Variants of a minibinder against Brachyspira N-acetylmuramidase

Target, N-acetylmuramidase from Brachyspira: MADFNRAYYLLEKWEGGYANIKEDAGGETYKGITRKNYPNMSFWKKIDRLKKENVDAAYINRILSNNLSIEIEIKDFYKKNYWDKVEGDNIQNQAFAENLFLLAVNAGIKRAVKVAQTSCGFFGKDIDGKIGPKTKMMFEKAGENEVKLFNEIEINFYKSLAEKKPSNKIFLKGWLKRANAV

Starting binder: MTPEERDRHLREGLEAMQRARDAGDPVGMVRAVKEALEKAPEPDIRELFEGMTDAQILRYVRRALEKVESQ

Every structure and binding outcome here is a computed prediction, and none comes from a measurement.

1. If you try Glu42Thr + Glu50Asn in the starting binder, what outcome for binding do you anticipate? Prediction: A decline. Both positions lie in binder loops, where Glu42 makes no lasting target contact and Glu50 only grazes target Asn156. The variant cannot be placed reliably on the target, so its contacts are unknown. Losing negative charge may matter, but the two mutations cannot be judged separately here. The starting binder remains the best design so far.

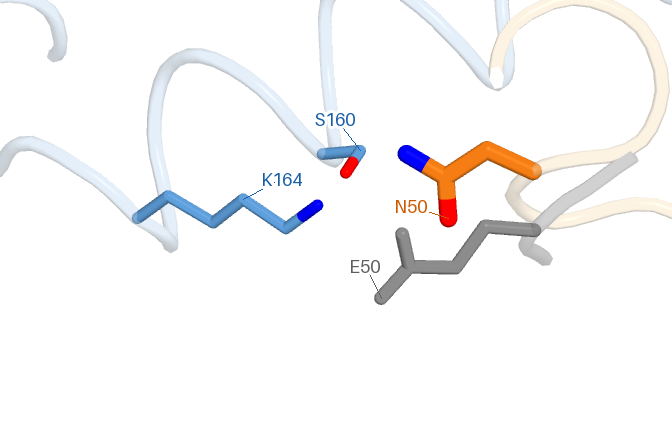
Glu50Asn overlaid on the starting pose, with the old side chain gray, the new one orange, and target Ser160 and Lys164 blue. These views use one predicted model apiece and draw its polar contacts as dashes; the text goes by what most predictions agree on, which may be fewer bonds.

2. Assume Asp7Ile is introduced. Is binding to the target predicted to drop? Prediction: Yes, and steeply. Asp7, in binder helix 1, lightly touches target Lys125, and with isoleucine no dependable pose emerges. A greasy side chain presumably makes a poor neighbor for the lysine, whereas an acid can attract it even with little direct contact.

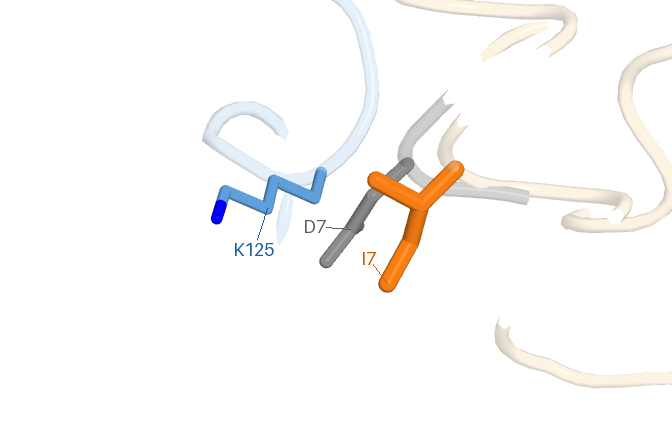
Asp7Ile overlaid on the starting pose, beside target Lys125.

3. Does Asp7Glu + Ala64Thr weaken the interaction between binder and target? Prediction: Yes, the modelled interaction weakens. Binder position 7 keeps its charge but grows longer, while Ala64 in helix 4, which rests against target Gly121, becomes larger and more polar. The variant's placement is uncertain, so the contacts cannot tell us which mutation is responsible.

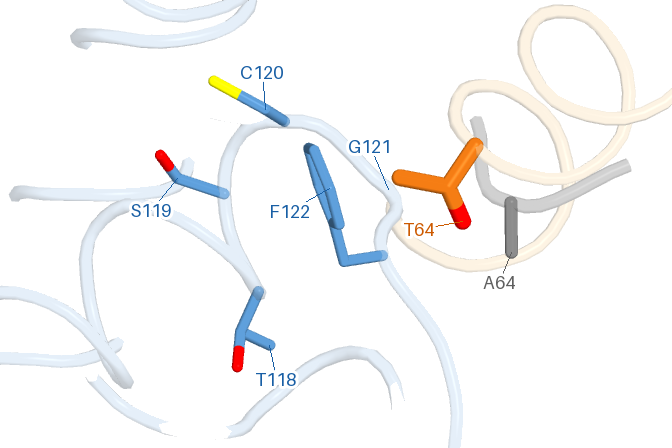
Ala64Thr overlaid on the starting pose, with target residues Thr118 through Phe122.

4. Would Glu50Gly tighten or loosen the grip on the target? Prediction: Loosen it. The slight touch between binder Glu50 and target Asn156 hardly explains this, and the variant has no trustworthy pose to inspect. Glycine removes a negative charge and makes the loop more flexible, and either could be costly.

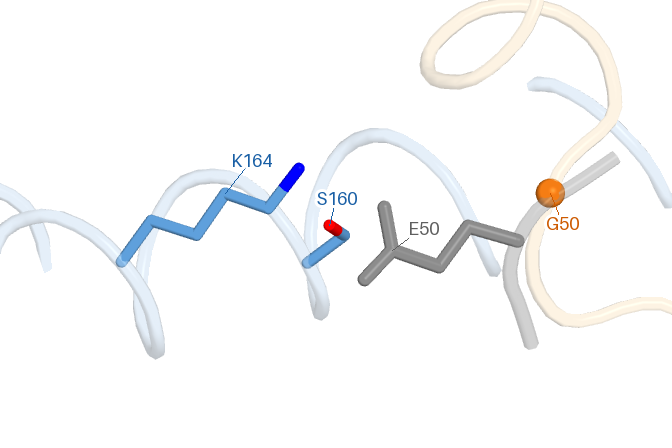
Glu50Gly overlaid on the starting pose, near target Ser160 and Lys164.

5. If we swap in Glu47Ala, does the binder hold onto the target any differently? Prediction: Yes, its computed hold is far weaker. Glu47, in binder helix 3, lies against target Phe157, and the alanine variant finds no convincing position. Shortening the side chain probably sacrifices that packing, along with any attraction to nearby target Arg111 and Lys164.

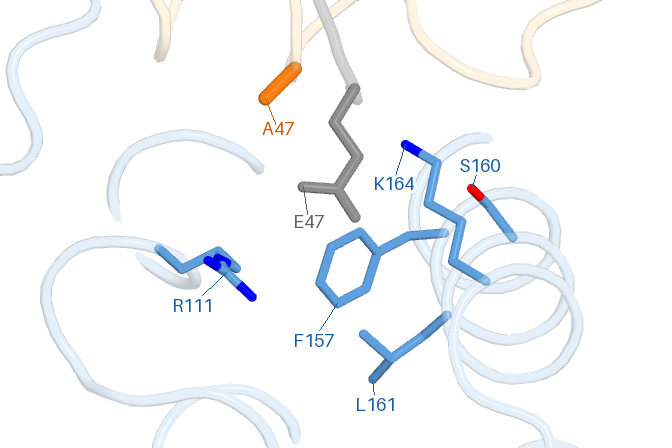
Glu47Ala overlaid on the starting pose, among target Arg111, Phe157 and Lys164.

6. Does Tyr60Leu make the binder bind the target better? Prediction: No, it is expected to bind worse. From binder helix 4, Tyr60 nestles against target Thr118, Gly121, Phe123 and Leu149 and hydrogen-bonds to the backbone of Phe122. The leucine variant yields no reliable complex. Leucine is hydrophobic but lacks the ring and hydroxyl, which suggests that this site rewards broad packing combined with a polar tip.

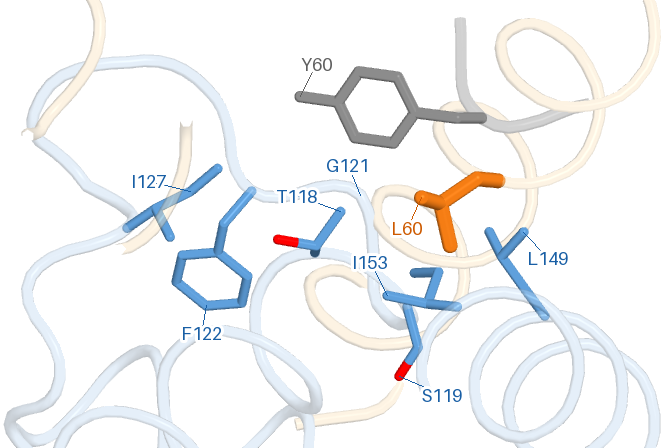
Tyr60Leu overlaid on the starting pose, among target Thr118, Gly121, Phe122 and Leu149.

7. What do you anticipate for binding if you try Leu10Gln? Prediction: A large improvement. Leu10, in binder helix 1, sits against target Phe123 and Gly124. Glutamine lies against target Phe123 and Lys125, hydrogen-bonds to the backbone of both, and also bonds to Asp126. Binder Ala36 comes into contact with target Phe123 as well. The amide seems to satisfy polar groups on this target loop that leucine can only cover. This variant becomes the best design so far.

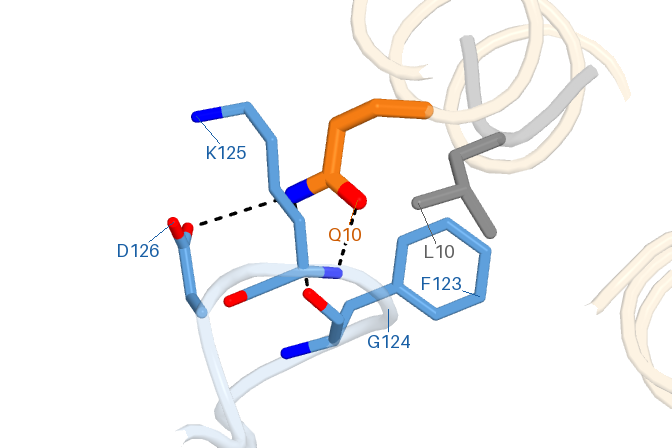
Leu10Gln beside target Phe123, Gly124, Lys125 and Asp126.

8. Suppose Arg63Tyr is introduced. Is binding predicted to drop? Prediction: Yes, it drops. Arg63, in binder helix 4, touches target Asn145 and forms a salt bridge with Glu146. Tyrosine replaces the bridge with a hydrogen bond and presses against target Cys120, Gly121 and Glu146. Elsewhere, binder Gln10 loses its bond to target Asp126, and binder Lys67 leaves target Phe122. The rigid ring may disturb the fit along the target loop.

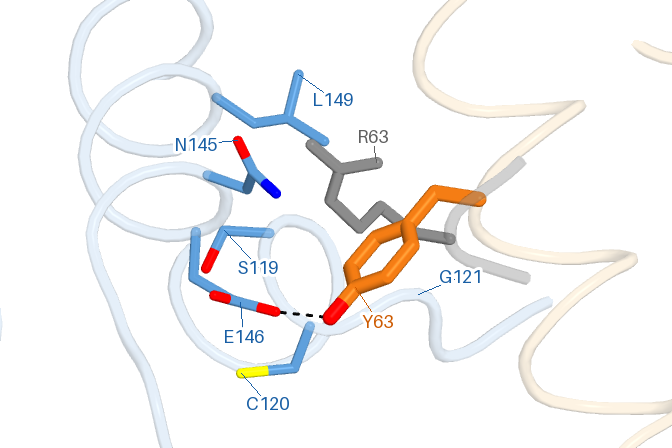
Arg63Tyr with target Cys120, Gly121, Asn145 and Glu146.

9. Does Ile45Val + Lys67Glu weaken the interaction? Prediction: No, it is essentially unaffected. In binder helix 3, valine keeps isoleucine's contact with target Ile127. In helix 4, Lys67 lies against target Gly121 and Phe122, whereas glutamate meets Gly121 and Met138 and forms a salt bridge with Lys134. Among other shifts, binder Tyr60 loses contact with target Phe123 and Leu149, so gains and losses may cancel. Neither mutation is kept.

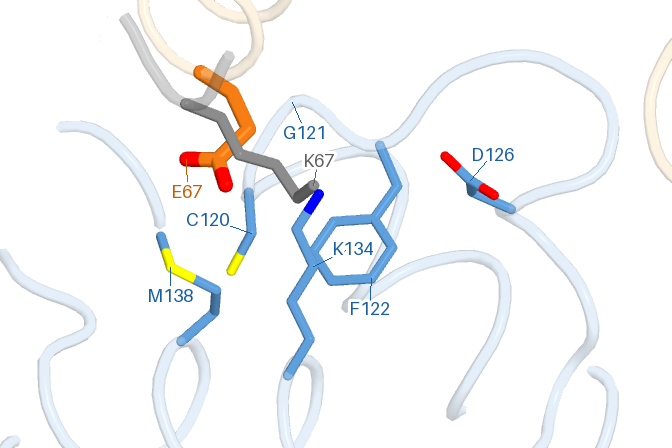
Lys67Glu with target Gly121, Phe122, Lys134 and Met138.

10. Would Met17Asp + Leu48Glu tighten or loosen the grip? Prediction: Loosen it greatly. Met17, in binder helix 1, touches target Phe123, and Leu48, in helix 3, leans on target Lys114 and Val115. With both made acidic, the binder has no credible placement. Burying charges where hydrophobic side chains fit is probably expensive, even near a lysine, though the share of each mutation is unknown.

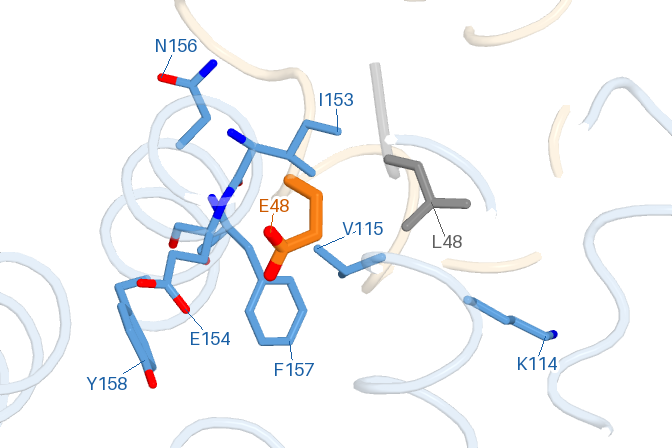
Leu48Glu overlaid on the earlier design's pose, among target Lys114, Val115, Ile153 and Phe157.

11. If we swap in Phe49Ile, does the binder hold on any differently? Prediction: Yes, its modelled hold weakens. Phe49, in binder helix 3, packs against target Thr118, which isoleucine scarcely reaches. Binder Leu48 shifts from target Lys114 to Ile153, and binder Asp44 gains a salt bridge with target Arg111. These additions apparently cannot make up for the reach of the aromatic ring.

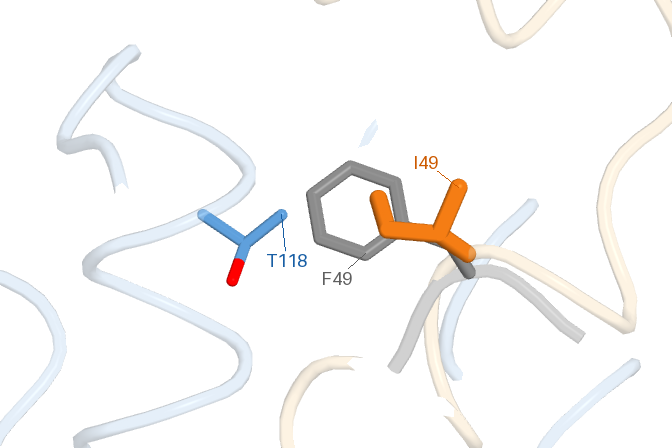
Phe49Ile beside target Thr118.

12. Does Ala64Val make the binder bind better? Prediction: Yes, computed binding goes up. Alanine in binder helix 4 touches only target Gly121, while valine also reaches Phe123. The added hydrophobic contact seems to outweigh what is lost, as binder Tyr60 leaves those same two residues and binder Met52 leaves target Ile153. Since valine resembles threonine in shape, size at this position is unlikely to explain variant 3. Val64 joins Gln10 in the best design so far.

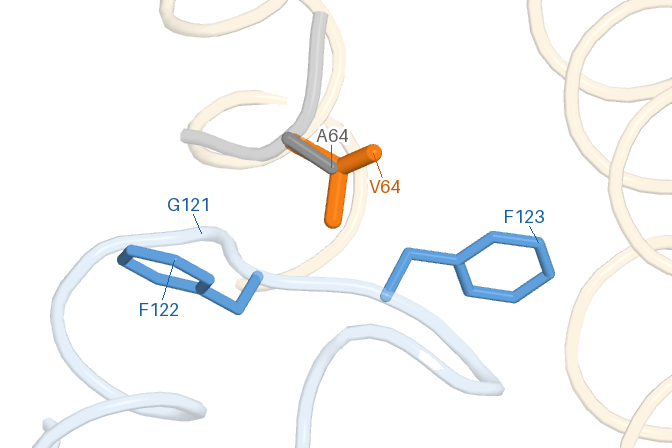
Ala64Val with target Gly121, Phe122 and Phe123.

13. If you try Lys67Tyr, what outcome for binding do you expect? Prediction: Essentially no change. Near the end of binder helix 4, lysine and tyrosine both rest against target Gly121, Phe122 and Met138. Either a long carbon chain or a ring appears able to cover this patch, with little need for positive charge. Lys67 stays.

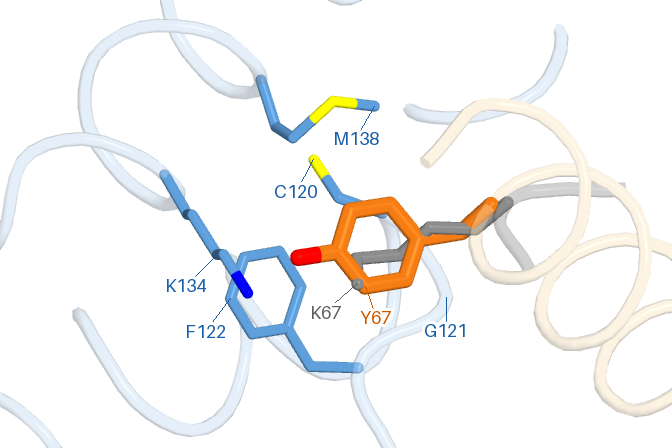
Lys67Tyr with target Gly121, Phe122 and Met138.

14. Assume Asp44Glu is introduced. Is binding predicted to fall? Prediction: No, it stays about level. Asp44, in binder helix 3, packs against target Lys114 and forms a salt bridge with it. Glutamate gives up the packing but keeps the bridge, so the length of the acid seems to matter little. The mutation is not carried forward.

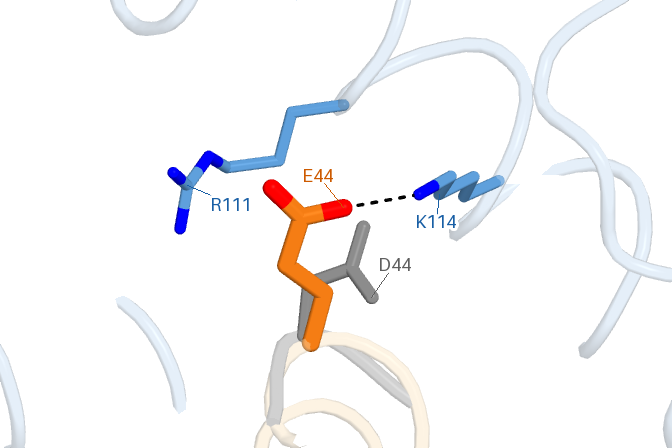
Asp44Glu near target Arg111 and Lys114.

15. Does Ala40Glu + Val64Arg weaken the interaction? Prediction: No, the modelled interaction tightens. Ala40, in a binder loop, has no steady partner, while glutamate brushes target Phe123, Gly124 and Lys125. Binder Arg64 retains valine's contacts with target Gly121 and Phe123 and adds a hydrogen bond to the Gly121 backbone. Target Phe123 also gains binder Leu37 and Phe49 as neighbors, though it loses binder Leu14 and its backbone bond to binder Gln10. The new hydrogen bond, the acid near a lysine, or both could be helping. Both mutations enter the best design so far.

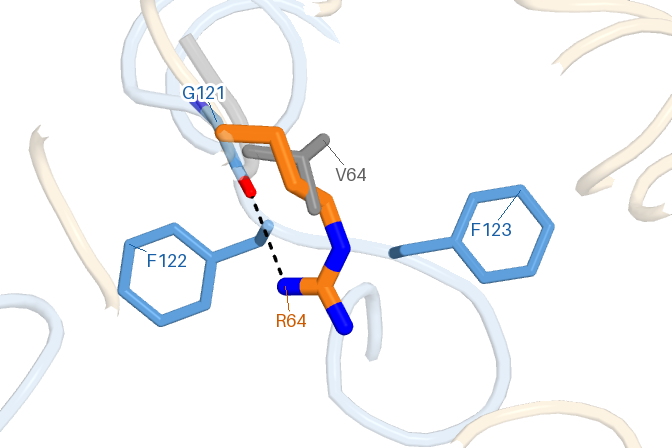
Val64Arg with target Gly121, Phe122 and Phe123.

16. Would Gln10Thr tighten or loosen the grip? Prediction: Loosen it. Binder Gln10 now touches target Phe123 and hydrogen-bonds to Asp126. Threonine instead meets target Gly124 and Lys125 and bonds to the Lys125 backbone, while binder Arg64 loses contact with target Phe123. Neither threonine nor the original leucine bonds to target Asp126, which suggests that this position needs length as well as polarity.

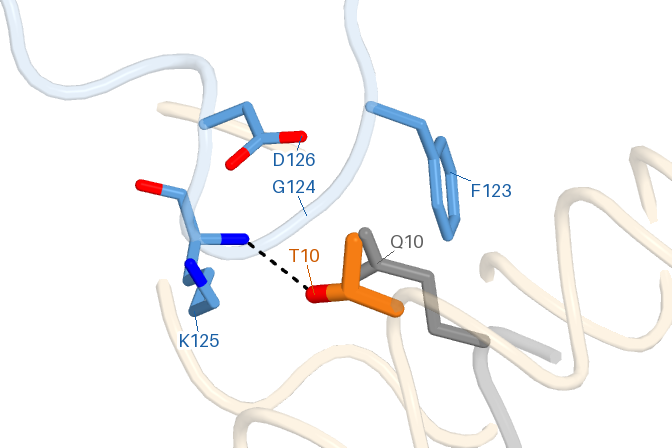
Gln10Thr beside target Phe123, Gly124, Lys125 and Asp126.

17. If we swap in Arg63Ala, does the binder hold on any differently? Prediction: Not really, the computed hold is much as before. Binder position 63 gives up target Asn145 and the salt bridge with Glu146, and touches Cys120 instead. The bridge therefore looks dispensable, and the decline with tyrosine in variant 8 more likely comes from accommodating the ring than from losing the charge. Arg63 is retained.

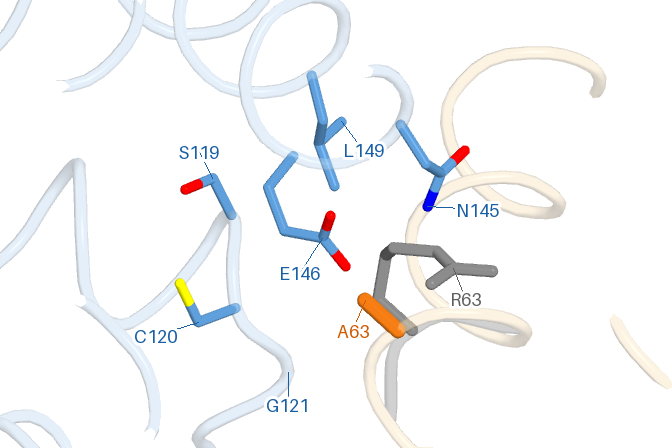
Arg63Ala with target Cys120, Asn145 and Glu146.

18. Does Glu40Lys make the binder bind better? Prediction: No, it is expected to bind far worse. Binder Glu40 only skims target Phe123, Gly124 and Lys125, yet the lysine variant cannot be positioned with confidence. Repulsion from target Lys125 is a plausible cause, since designs with neutral alanine or acidic glutamate here both keep a defined pose. Glu40 stays.

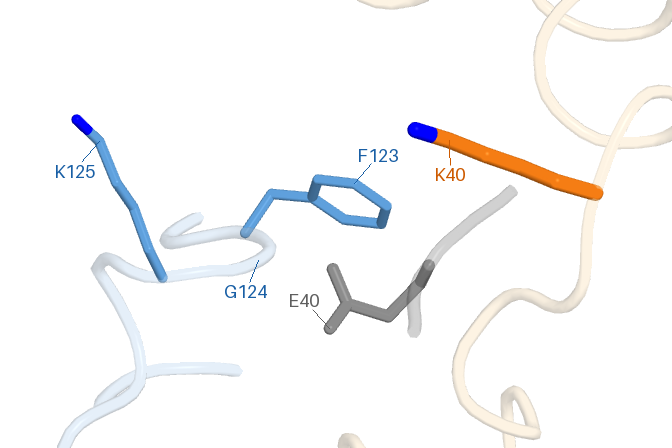
Glu40Lys overlaid on the earlier design's pose, near target Phe123, Gly124 and Lys125.

The best design overall is variant 15, which differs from the start by Leu10Gln + Ala40Glu + Ala64Arg. It is predicted to bind far better than the starting binder, and its interface is modelled with confidence.

Final binder: MTPEERDRHQREGLEAMQRARDAGDPVGMVRAVKEALEKEPEPDIRELFEGMTDAQILRYVRRRLEKVESQ

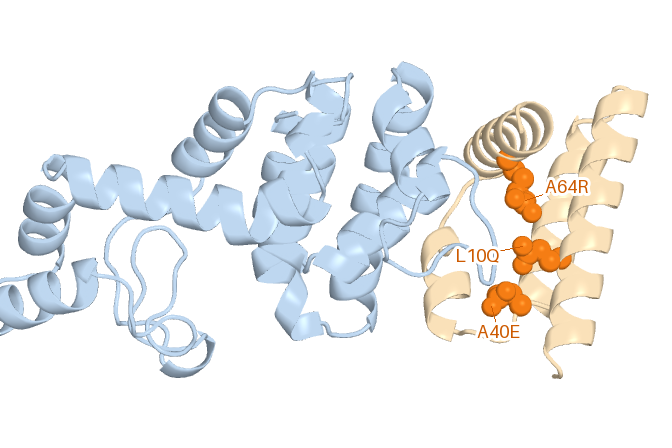
The whole final complex, with the target pale blue, the binder pale orange, and side chains that differ from the start as orange spheres.

What, then, does this target want from a binder? The predictions favor close engagement of the target loop from Gly121 to Ile127, with packing around Phe123 and hydrogen bonds to the loop's polar groups. The clearest gain is a long, polar glutamine at binder position 10, reaching target Asp126. Aromatic rings at binder positions 49 and 60 fare better than the aliphatic replacements tried: both cover target Thr118, and the tyrosine also bonds to the loop backbone. Binder position 64 favors a side chain that reaches target Phe123, such as valine, or arginine when accompanied by binder Glu40.

The predictions also favor acids facing the target's basic residues. In the final model, binder Asp7 pairs with target Lys125, binder Glu47 with target Arg111 and Lys164, and binder Glu50 with target Lys164. There is more freedom at binder positions 44, 45 and 67, and position 63 accepts alanine. The changes to avoid in the binder, as modelled, are removing the acids at 7, 47 or 50, placing lysine at 40 or tyrosine at 63, and making the hydrophobic positions 17 and 48 acidic together.